# Fitting a nanobody to a GST C-terminal domain-containing protein

The surface this nanobody covers is built from helices and a short loop, and it mixes acidic, polar and hydrophobic side chains. It belongs to a GST C-terminal domain-containing protein from Cyanobacteriota.

Target sequence: MSGVYEILAKIKAKPGMYLGRPSVSDLFMFLVGYECSRSELGIENTEEEEDFYGEFQPWLQKNLGIKTVSSWSKMIMLYCHDEKAGFEKFFSLLDEFKQRNQDLIGNEVNNTSEAVSIGLKH

Starting nanobody: QLQLVESGGGLVQAGGSMRLSCAASGTFVTYVVGWHRQAPGKQRELVAKIDGKRIDYDDSVKGRFTISRDNTKNTVYLQMNSLKVEDTAVYYCAAGLPLLIDYEYWGQGTQVTVSS

Structure prediction before any mutation:
Amino acid sequence: MSGVYEILAKIKAKPGMYLGRPSVSDLFMFLVGYECSRSELGIENTEEEEDFYGEFQPWLQKNLGIKTVSSWSKMIMLYCHDEKAGFEKFFSLLDEFKQRNQDLIGNEVNNTSEAVSIGLKH
Amino acid sequence: QLQLVESGGGLVQAGGSMRLSCAASGTFVTYVVGWHRQAPGKQRELVAKIDGKRIDYDDSVKGRFTISRDNTKNTVYLQMNSLKVEDTAVYYCAAGLPLLIDYEYWGQGTQVTVSS
Repeated sequence: MSGVYEILAKIKAKPGMYLGRPSVSDLFMFLVGYECSRSELGIENTEEEEDFYGEFQPWLQKNLGIKTVSSWSKMIMLYCHDEKAGFEKFFSLLDEFKQRNQDLIGNEVNNTSEAVSIGLKH
Repeated sequence: QLQLVESGGGLVQAGGSMRLSCAASGTFVTYVVGWHRQAPGKQRELVAKIDGKRIDYDDSVKGRFTISRDNTKNTVYLQMNSLKVEDTAVYYCAAGLPLLIDYEYWGQGTQVTVSS
């Protein structure tokens, strides 16, 4: 049984195959369809899926200083020139997100997040 | 198509307690479920939501209200304690997939009236 991080890894490796192009907006809609299908089949979310679905959006809002009602795909696109840049940025942010609670030195997580945020301000 | 039915509303004295139920017509274990309320002349506001293990409350109800979920009964509850007159509203249950911003399904609402 694959989880959301396994499907995301497949999409990252071969975005043309799964999405037709590297696109953060198309990725978001793919994940909506994935989530909808699993819900219709009665498949419970794994702990990793609950974490991603419930925490990534608010974490990103805090990380970017945004209180918009837009989806995380649209929030990322506010800071990126095109869909490909947004796709690449999503996976960079996902790596930061997955490591947010593993810092042996609390400042390292914050520094990483700030550095990424500064690099995205276009 | 998921249908949501609220129950448990009514009249209660200030300081009293009441439990609302939101029963779903099918499994909704993967859904974010929120209780919203709308007082006369006011905008609808989120009161509490449950999303897997995550629970969030509006500041005005923290410590007084508790949201919980029973997946075996496809039901979400709102336990309301220490009720105040300003809690008087129609309470709505809503459900949606976690990635979506807006709730896809809404109940018809149940009236809660708190008298002094």

Residues are numbered sequentially along each chain, without an antibody scheme. Every structure and outcome here is computed, and none is confirmed by experiment. Each round mutates the running best binder, initially the starting nanobody.

## Round 1: V29I

Problem: Does V29I in CDR1 improve predicted recognition of the target?

Solution: No; predicted recognition is essentially unaffected. With or without the extra methylene group, the binder cannot be placed reliably on the target. V29 stays.

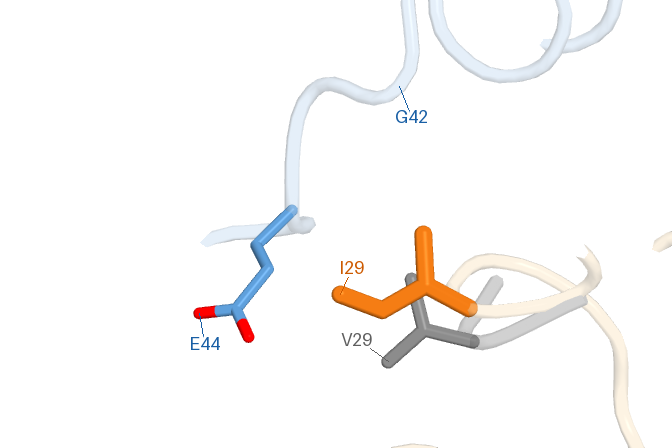
V29I near target G42 and E44, with the old side chain gray, the new one orange and target residues blue. Here and below, any dashes link polar atoms that lie close in one sampled model; a bond that most other predictions lack is treated as absent in the text.

## Round 2: K53Y

Problem: Is the CDR2 variant K53Y expected to lose affinity?

Solution: Yes, predicted affinity falls, so K53 stays. An aromatic ring replaces a positive charge, but neither design has dependable contacts to explain the loss.

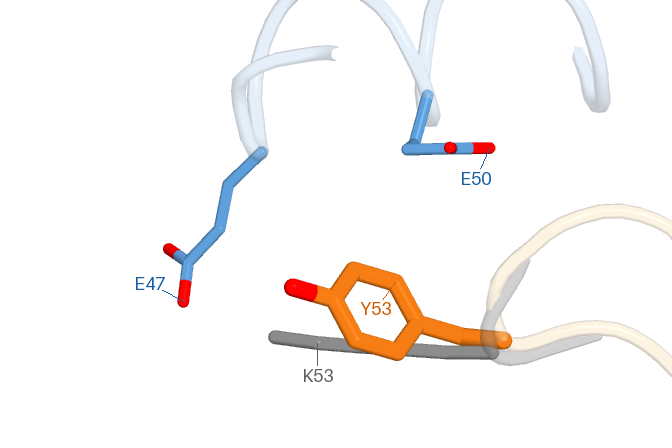
K53Y with target E47 and E50.

## Round 3: R54G

Problem: Does R54G in CDR2 make the modelled nanobody bind better?

Solution: No, it is predicted to bind worse. Glycine removes a charged side chain and loosens the backbone, but the binding mode remains unresolved, leaving the cause unknown.

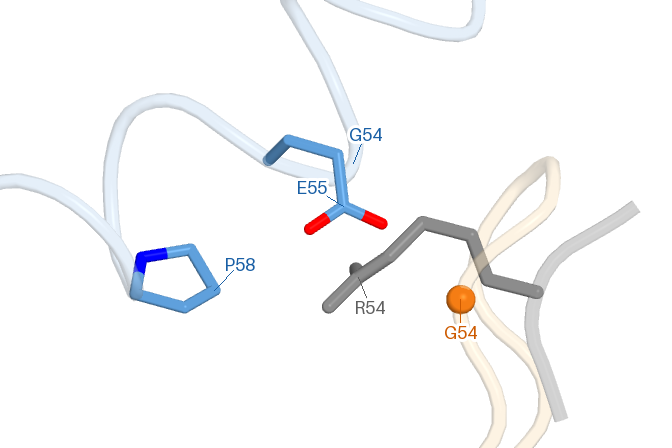
R54G with target G54, E55 and P58.

## Round 4: I101A

Problem: True or false: relative to the running best, I101A in CDR3 is predicted to favor binding.

Solution: False; predicted binding is about the same. Trimming this hydrophobic side chain leaves the binder's placement uncertain, and I101 stays.

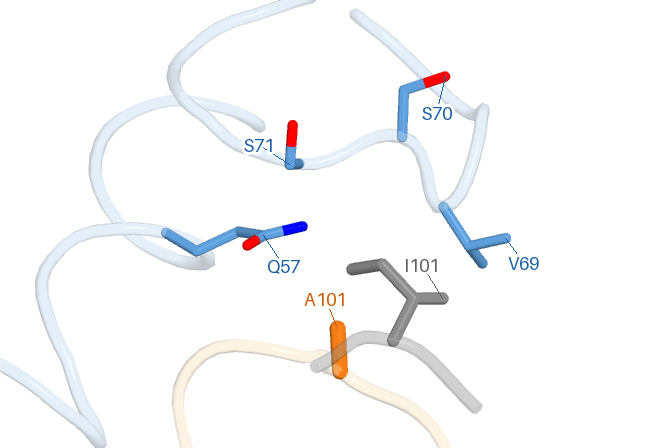
I101A with target Q57, V69, S70 and S71.

## Round 5: R54N

Problem: Does R54N in CDR2 confer better computed recognition?

Solution: No, computed recognition worsens. Like glycine, asparagine removes a positive charge, which might matter near an acidic surface, though no reliable contacts confirm this.

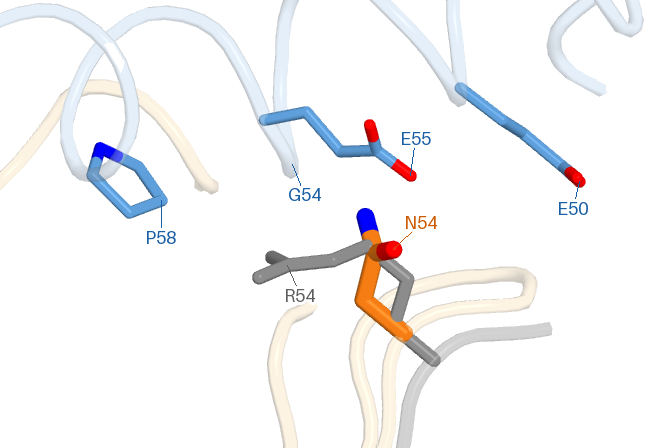
R54N with target E50, G54, E55 and P58.

## Round 6: T30N

Problem: Does the CDR1 variant T30N lose predicted affinity?

Solution: No, predicted affinity rises greatly, and this becomes the running best. The binder now has a well-defined placement. Its N30 hydrogen-bonds to target S39 and N45 and to the backbone of I43 and N45, while resting against E44 and N45. An amide both donates and accepts hydrogen bonds, which probably suits this loop better than shorter, branched threonine.

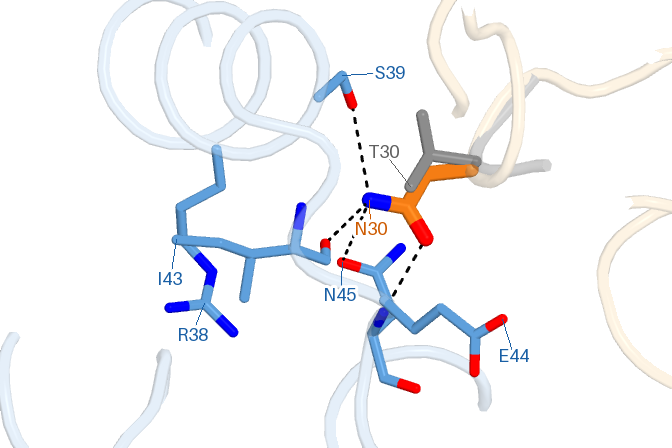
T30N with target S39, I43, E44 and N45.

## Round 7: D51K

Problem: Does D51K in CDR2 make predicted binding stronger?

Solution: No, predicted binding stays about the same. Binder D51 only grazes target G54, whereas lysine lies against it and hydrogen-bonds to the target Y53 backbone. The added contact brings no evident benefit, so the mutation is dropped.

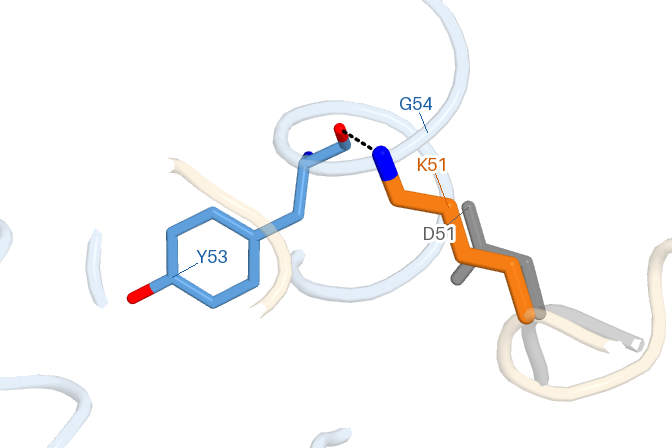
D51K with target Y53 and G54.

## Round 8: F28G

Problem: True or false: F28G in CDR1 is expected to favor binding.

Solution: True. Predicted binding improves, and F28G joins T30N in the running best. The phenylalanine has no consistent target contact, and glycine merely brushes target S39 and E40.

The gains are next door: binder T27 hydrogen-bonds to target E40, and binder V29 settles against target S39 with a backbone-to-backbone hydrogen bond. Glycine's small size or flexibility probably lets CDR1 fit more closely. In exchange, binder N30 loses its bond to S39, and binder P98 leaves target E35.

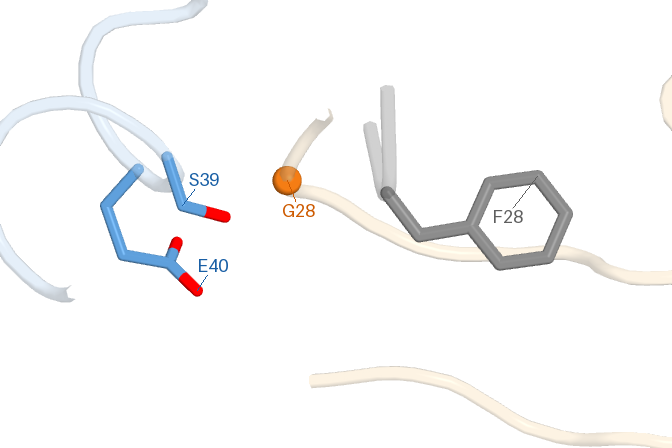
F28G with target S39 and E40.

## Round 9: V29Y+Y31R+L97I

Problem: Does V29Y+Y31R+L97I, spanning CDR1 and CDR3, improve modelled recognition?

Solution: No, modelled recognition is far worse, and the binder loses its defined placement. Beforehand, binder V29 contacts target S39, G42 and E44, binder Y31 skims S39 and E40, and binder L97 covers E35, C36 and S39. A bulky tyrosine might crowd CDR1, but no single mutation can be blamed.

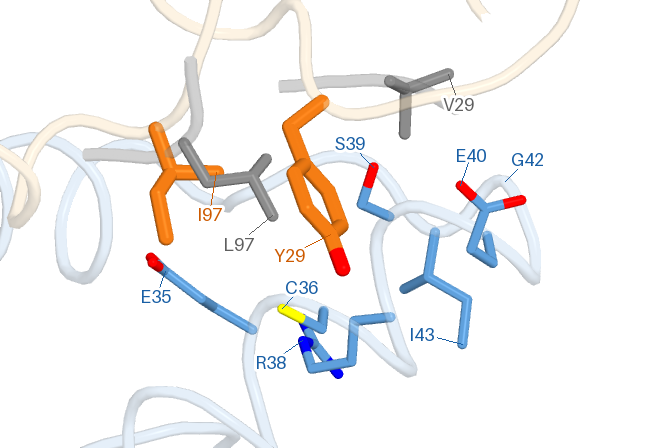
V29Y and L97I laid onto the earlier design's pose, with target E35, C36, S39 and G42.

## Round 10: I101Y

Problem: Is the CDR3 variant I101Y predicted to lose affinity?

Solution: No, predicted affinity is preserved. Isoleucine touches target V69, S70 and S71. Tyrosine instead lies against target G54, Q57 and P58 and hydrogen-bonds to the backbone of Y53 and G54, while neighboring CDR3 contacts rearrange. The trade appears even, so I101 stays.

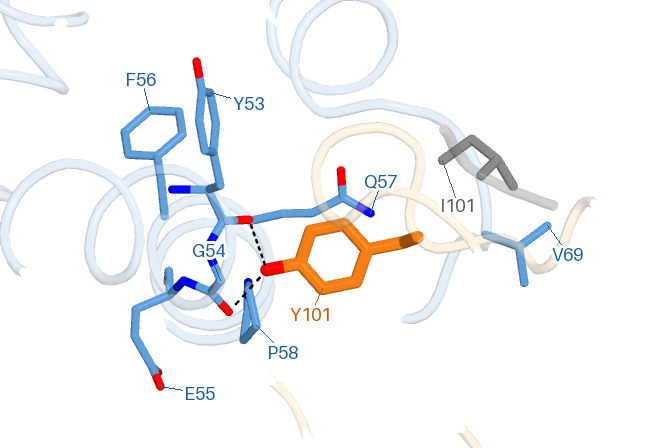
I101Y with target Y53, G54, Q57, P58 and V69.

## Round 11: L97K

Problem: Does L97K in CDR3 make the nanobody bind better in the prediction?

Solution: No, predicted binding hardly changes. Lysine keeps leucine's contact with target C36 and hydrogen-bonds to S39, but both it and binder L99 lose contact with target E35, which binder P98 regains. These changes may cancel out. L97 stays.

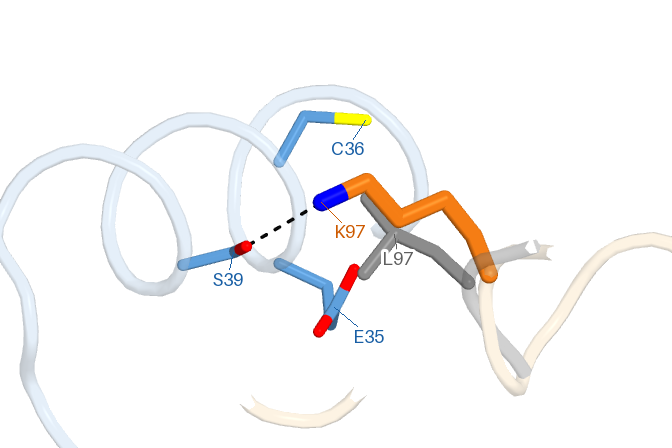
L97K with target E35, C36 and S39.

## Round 12: R54E+L100T+I101H

Problem: True or false: R54E+L100T+I101H, spanning CDR2 and CDR3, is predicted to favor binding.

Solution: True. Predicted binding improves, and all three mutations enter the running best. Binder R54 forms salt bridges with target D51 and E55, whereas E54 has no lasting contact. Binder L100 only skims target V32 and E35, whereas T100 rests on target F28.

Binder H101 leaves isoleucine's patch for target G54, Q57 and P58 and hydrogen-bonds to the Y53 backbone. Binder L99 gains target W72, and binder P98 takes over its packing against E35. A better CDR3 fit may outweigh the lost salt bridges, but I101Y makes similar contacts without a gain, so the credit cannot be assigned.

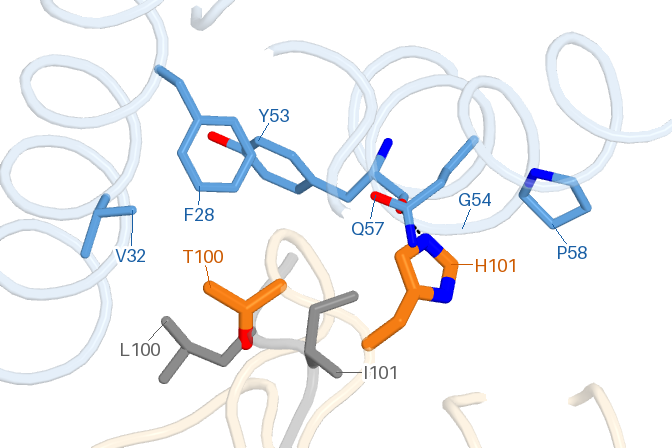
I101H and L100T, with the old binder laid onto the new pose, near target F28, Y53, G54, Q57 and P58.

## Round 13: N30S

Problem: Does N30S in CDR1 confer improved predicted recognition?

Solution: No, predicted recognition worsens. Serine still touches target N45 and bonds to its backbone, but loses the hydrogen bonds to the N45 side chain and I43 backbone, along with the E44 contact. It seems too short to span the loop.

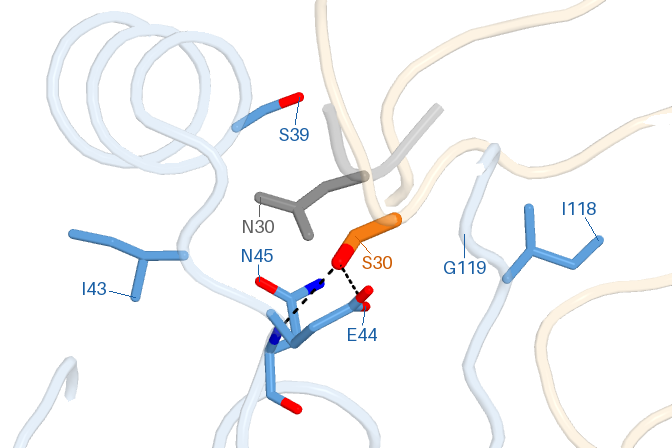
N30S with target S39, I43, E44 and N45.

## Round 14: G28I+N30Q+P98V

Problem: Does G28I+N30Q+P98V, in CDR1 and CDR3, cost computed affinity?

Solution: Yes, computed affinity drops sharply. Binder I28 finds no stable partner, and Q30 shifts toward target S39, holding target N45 only through its own backbone. Binder V98 keeps proline's contact with target Y53 but trades packing against E35 for a backbone hydrogen bond.

Binder Q1 and T27 also lose their bonds to target E40, and binder V29 loses its backbone pairing with S39. Each mutation's share of the loss is unclear.

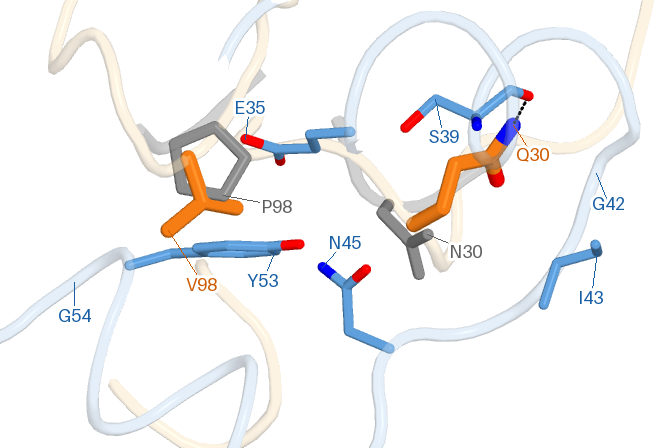
N30Q and P98V with target E35, S39, N45 and Y53.

## Round 15: H101L

Problem: Does H101L in CDR3 make modelled binding better?

Solution: No, modelled binding is worse. The binder shifts, and of histidine's target contacts leucine keeps only Q57. Its side chain cannot hydrogen-bond to the target Y53 backbone, suggesting that a polar ring suits this spot in the present design.

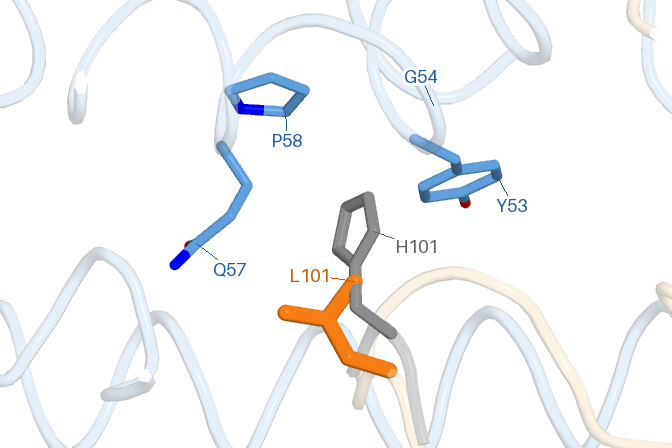
H101L with target Y53, G54, Q57 and P58.

## Round 16: T27L+G28R+L97I

Problem: True or false: T27L+G28R+L97I, in CDR1 and CDR3, is expected to favor binding.

Solution: False; it strongly disfavors predicted binding. Binder R28 gains a salt bridge with target E40, but binder positions 1 and 27 lose their hydrogen bonds to that residue. Binder I97 keeps target E35 while losing C36 and S39.

The backbone pairing of binder V29 also goes, as does binder T100's contact with target F28. One salt bridge apparently cannot repay these combined losses.

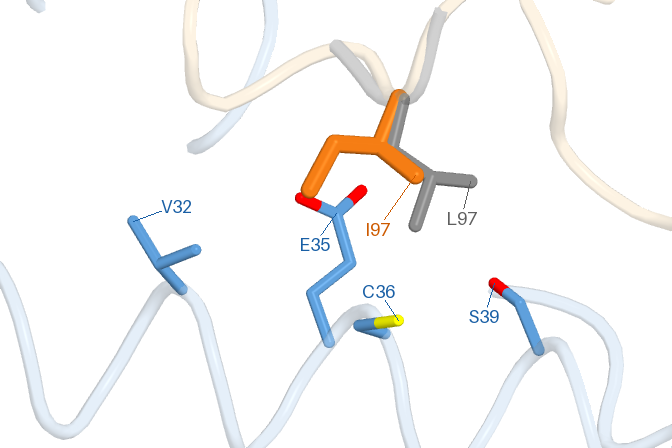
L97I with target V32, E35, C36 and S39.

## Round 17: G28I

Problem: Does G28I alone in CDR1 improve predicted recognition?

Solution: No, predicted recognition declines. Isoleucine makes no persistent target contact. Binder Q1 and T27 release target E40, and binder V29 loses its backbone pairing with target S39. New contacts from binder V29 to target E44 and binder N30 to S39 seem insufficient to compensate.

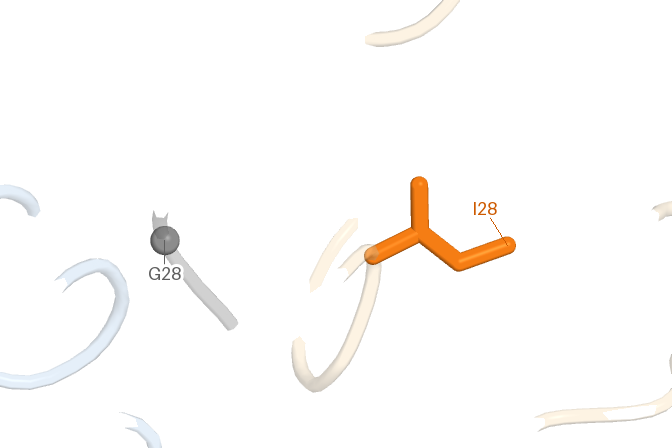
G28I, with the old binder laid onto the new pose and no target residue near enough to draw.

## Round 18: G28L

Problem: Does the CDR1 variant G28L lose modelled affinity?

Solution: Yes, modelled affinity falls, so G28 stays. The same contacts come and go as with isoleucine. Since phenylalanine, isoleucine and leucine all trail glycine, bulk or reduced backbone freedom is a likelier cause than any particular branching.

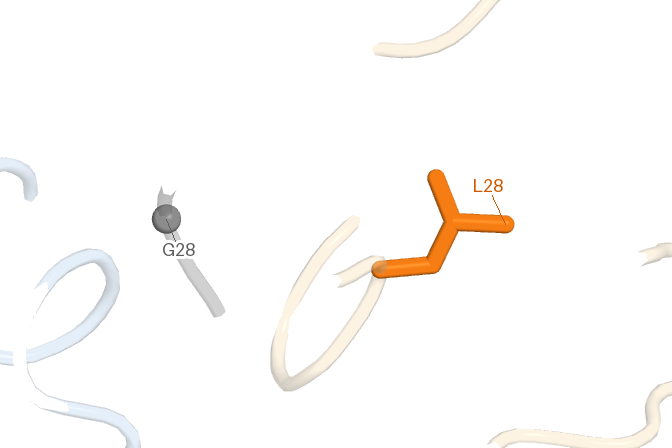
G28L, with the old binder laid onto the new pose and no target residue within drawing range.

## The overall best design

The best design carries F28G+T30N+R54E+L100T+I101H. It is predicted to bind far better than the start, with a confidently modelled interface.

Final sequence: QLQLVESGGGLVQAGGSMRLSCAASGTGVNYVVGWHRQAPGKQRELVAKIDGKEIDYDDSVKGRFTISRDNTKNTVYLQMNSLKVEDTAVYYCAAGLPLTHDYEYWGQGTQVTVSS

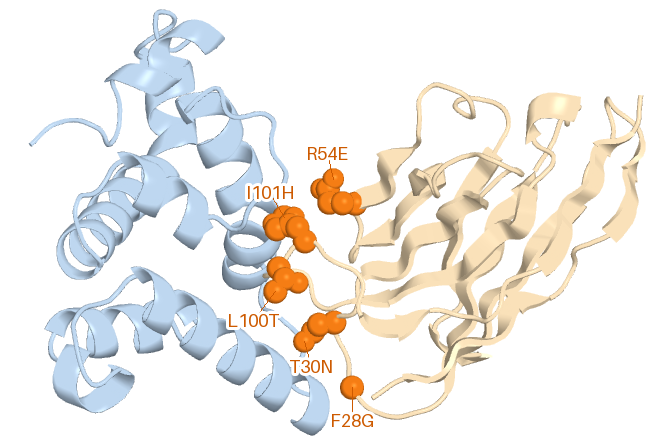
The whole final complex, with the target pale blue, the binder pale orange and side chains that differ from the start as orange spheres.

## What this target wants from a binder

In CDR1, the predictions favor asparagine at 30, whose amide reaches the target's I43–N45 loop, and glycine at 28. That glycine appears to let binder Q1 and T27 bond to target E40 and binder V29 pair with the S39 backbone.

In CDR3, the favored design uses hydrophobic side chains against the target's helices. Binder L97 covers target E35, C36 and S39, binder P98 meets E35 and Y53, and binder L99 sits among F28, L31, V32, Y53 and W72, although L99 is never varied. Binder T100 touches target F28, and histidine is preferred to leucine at 101, where it reaches the target Y53 backbone.

The predictions disfavor bulky hydrophobic residues at binder position 28 and serine or threonine at 30. All three combinations that alter CDR1 together with position 97 or 98 fare very poorly. A new hydrogen bond or salt bridge does not guarantee better predicted binding, so weigh it against what the neighboring residues lose.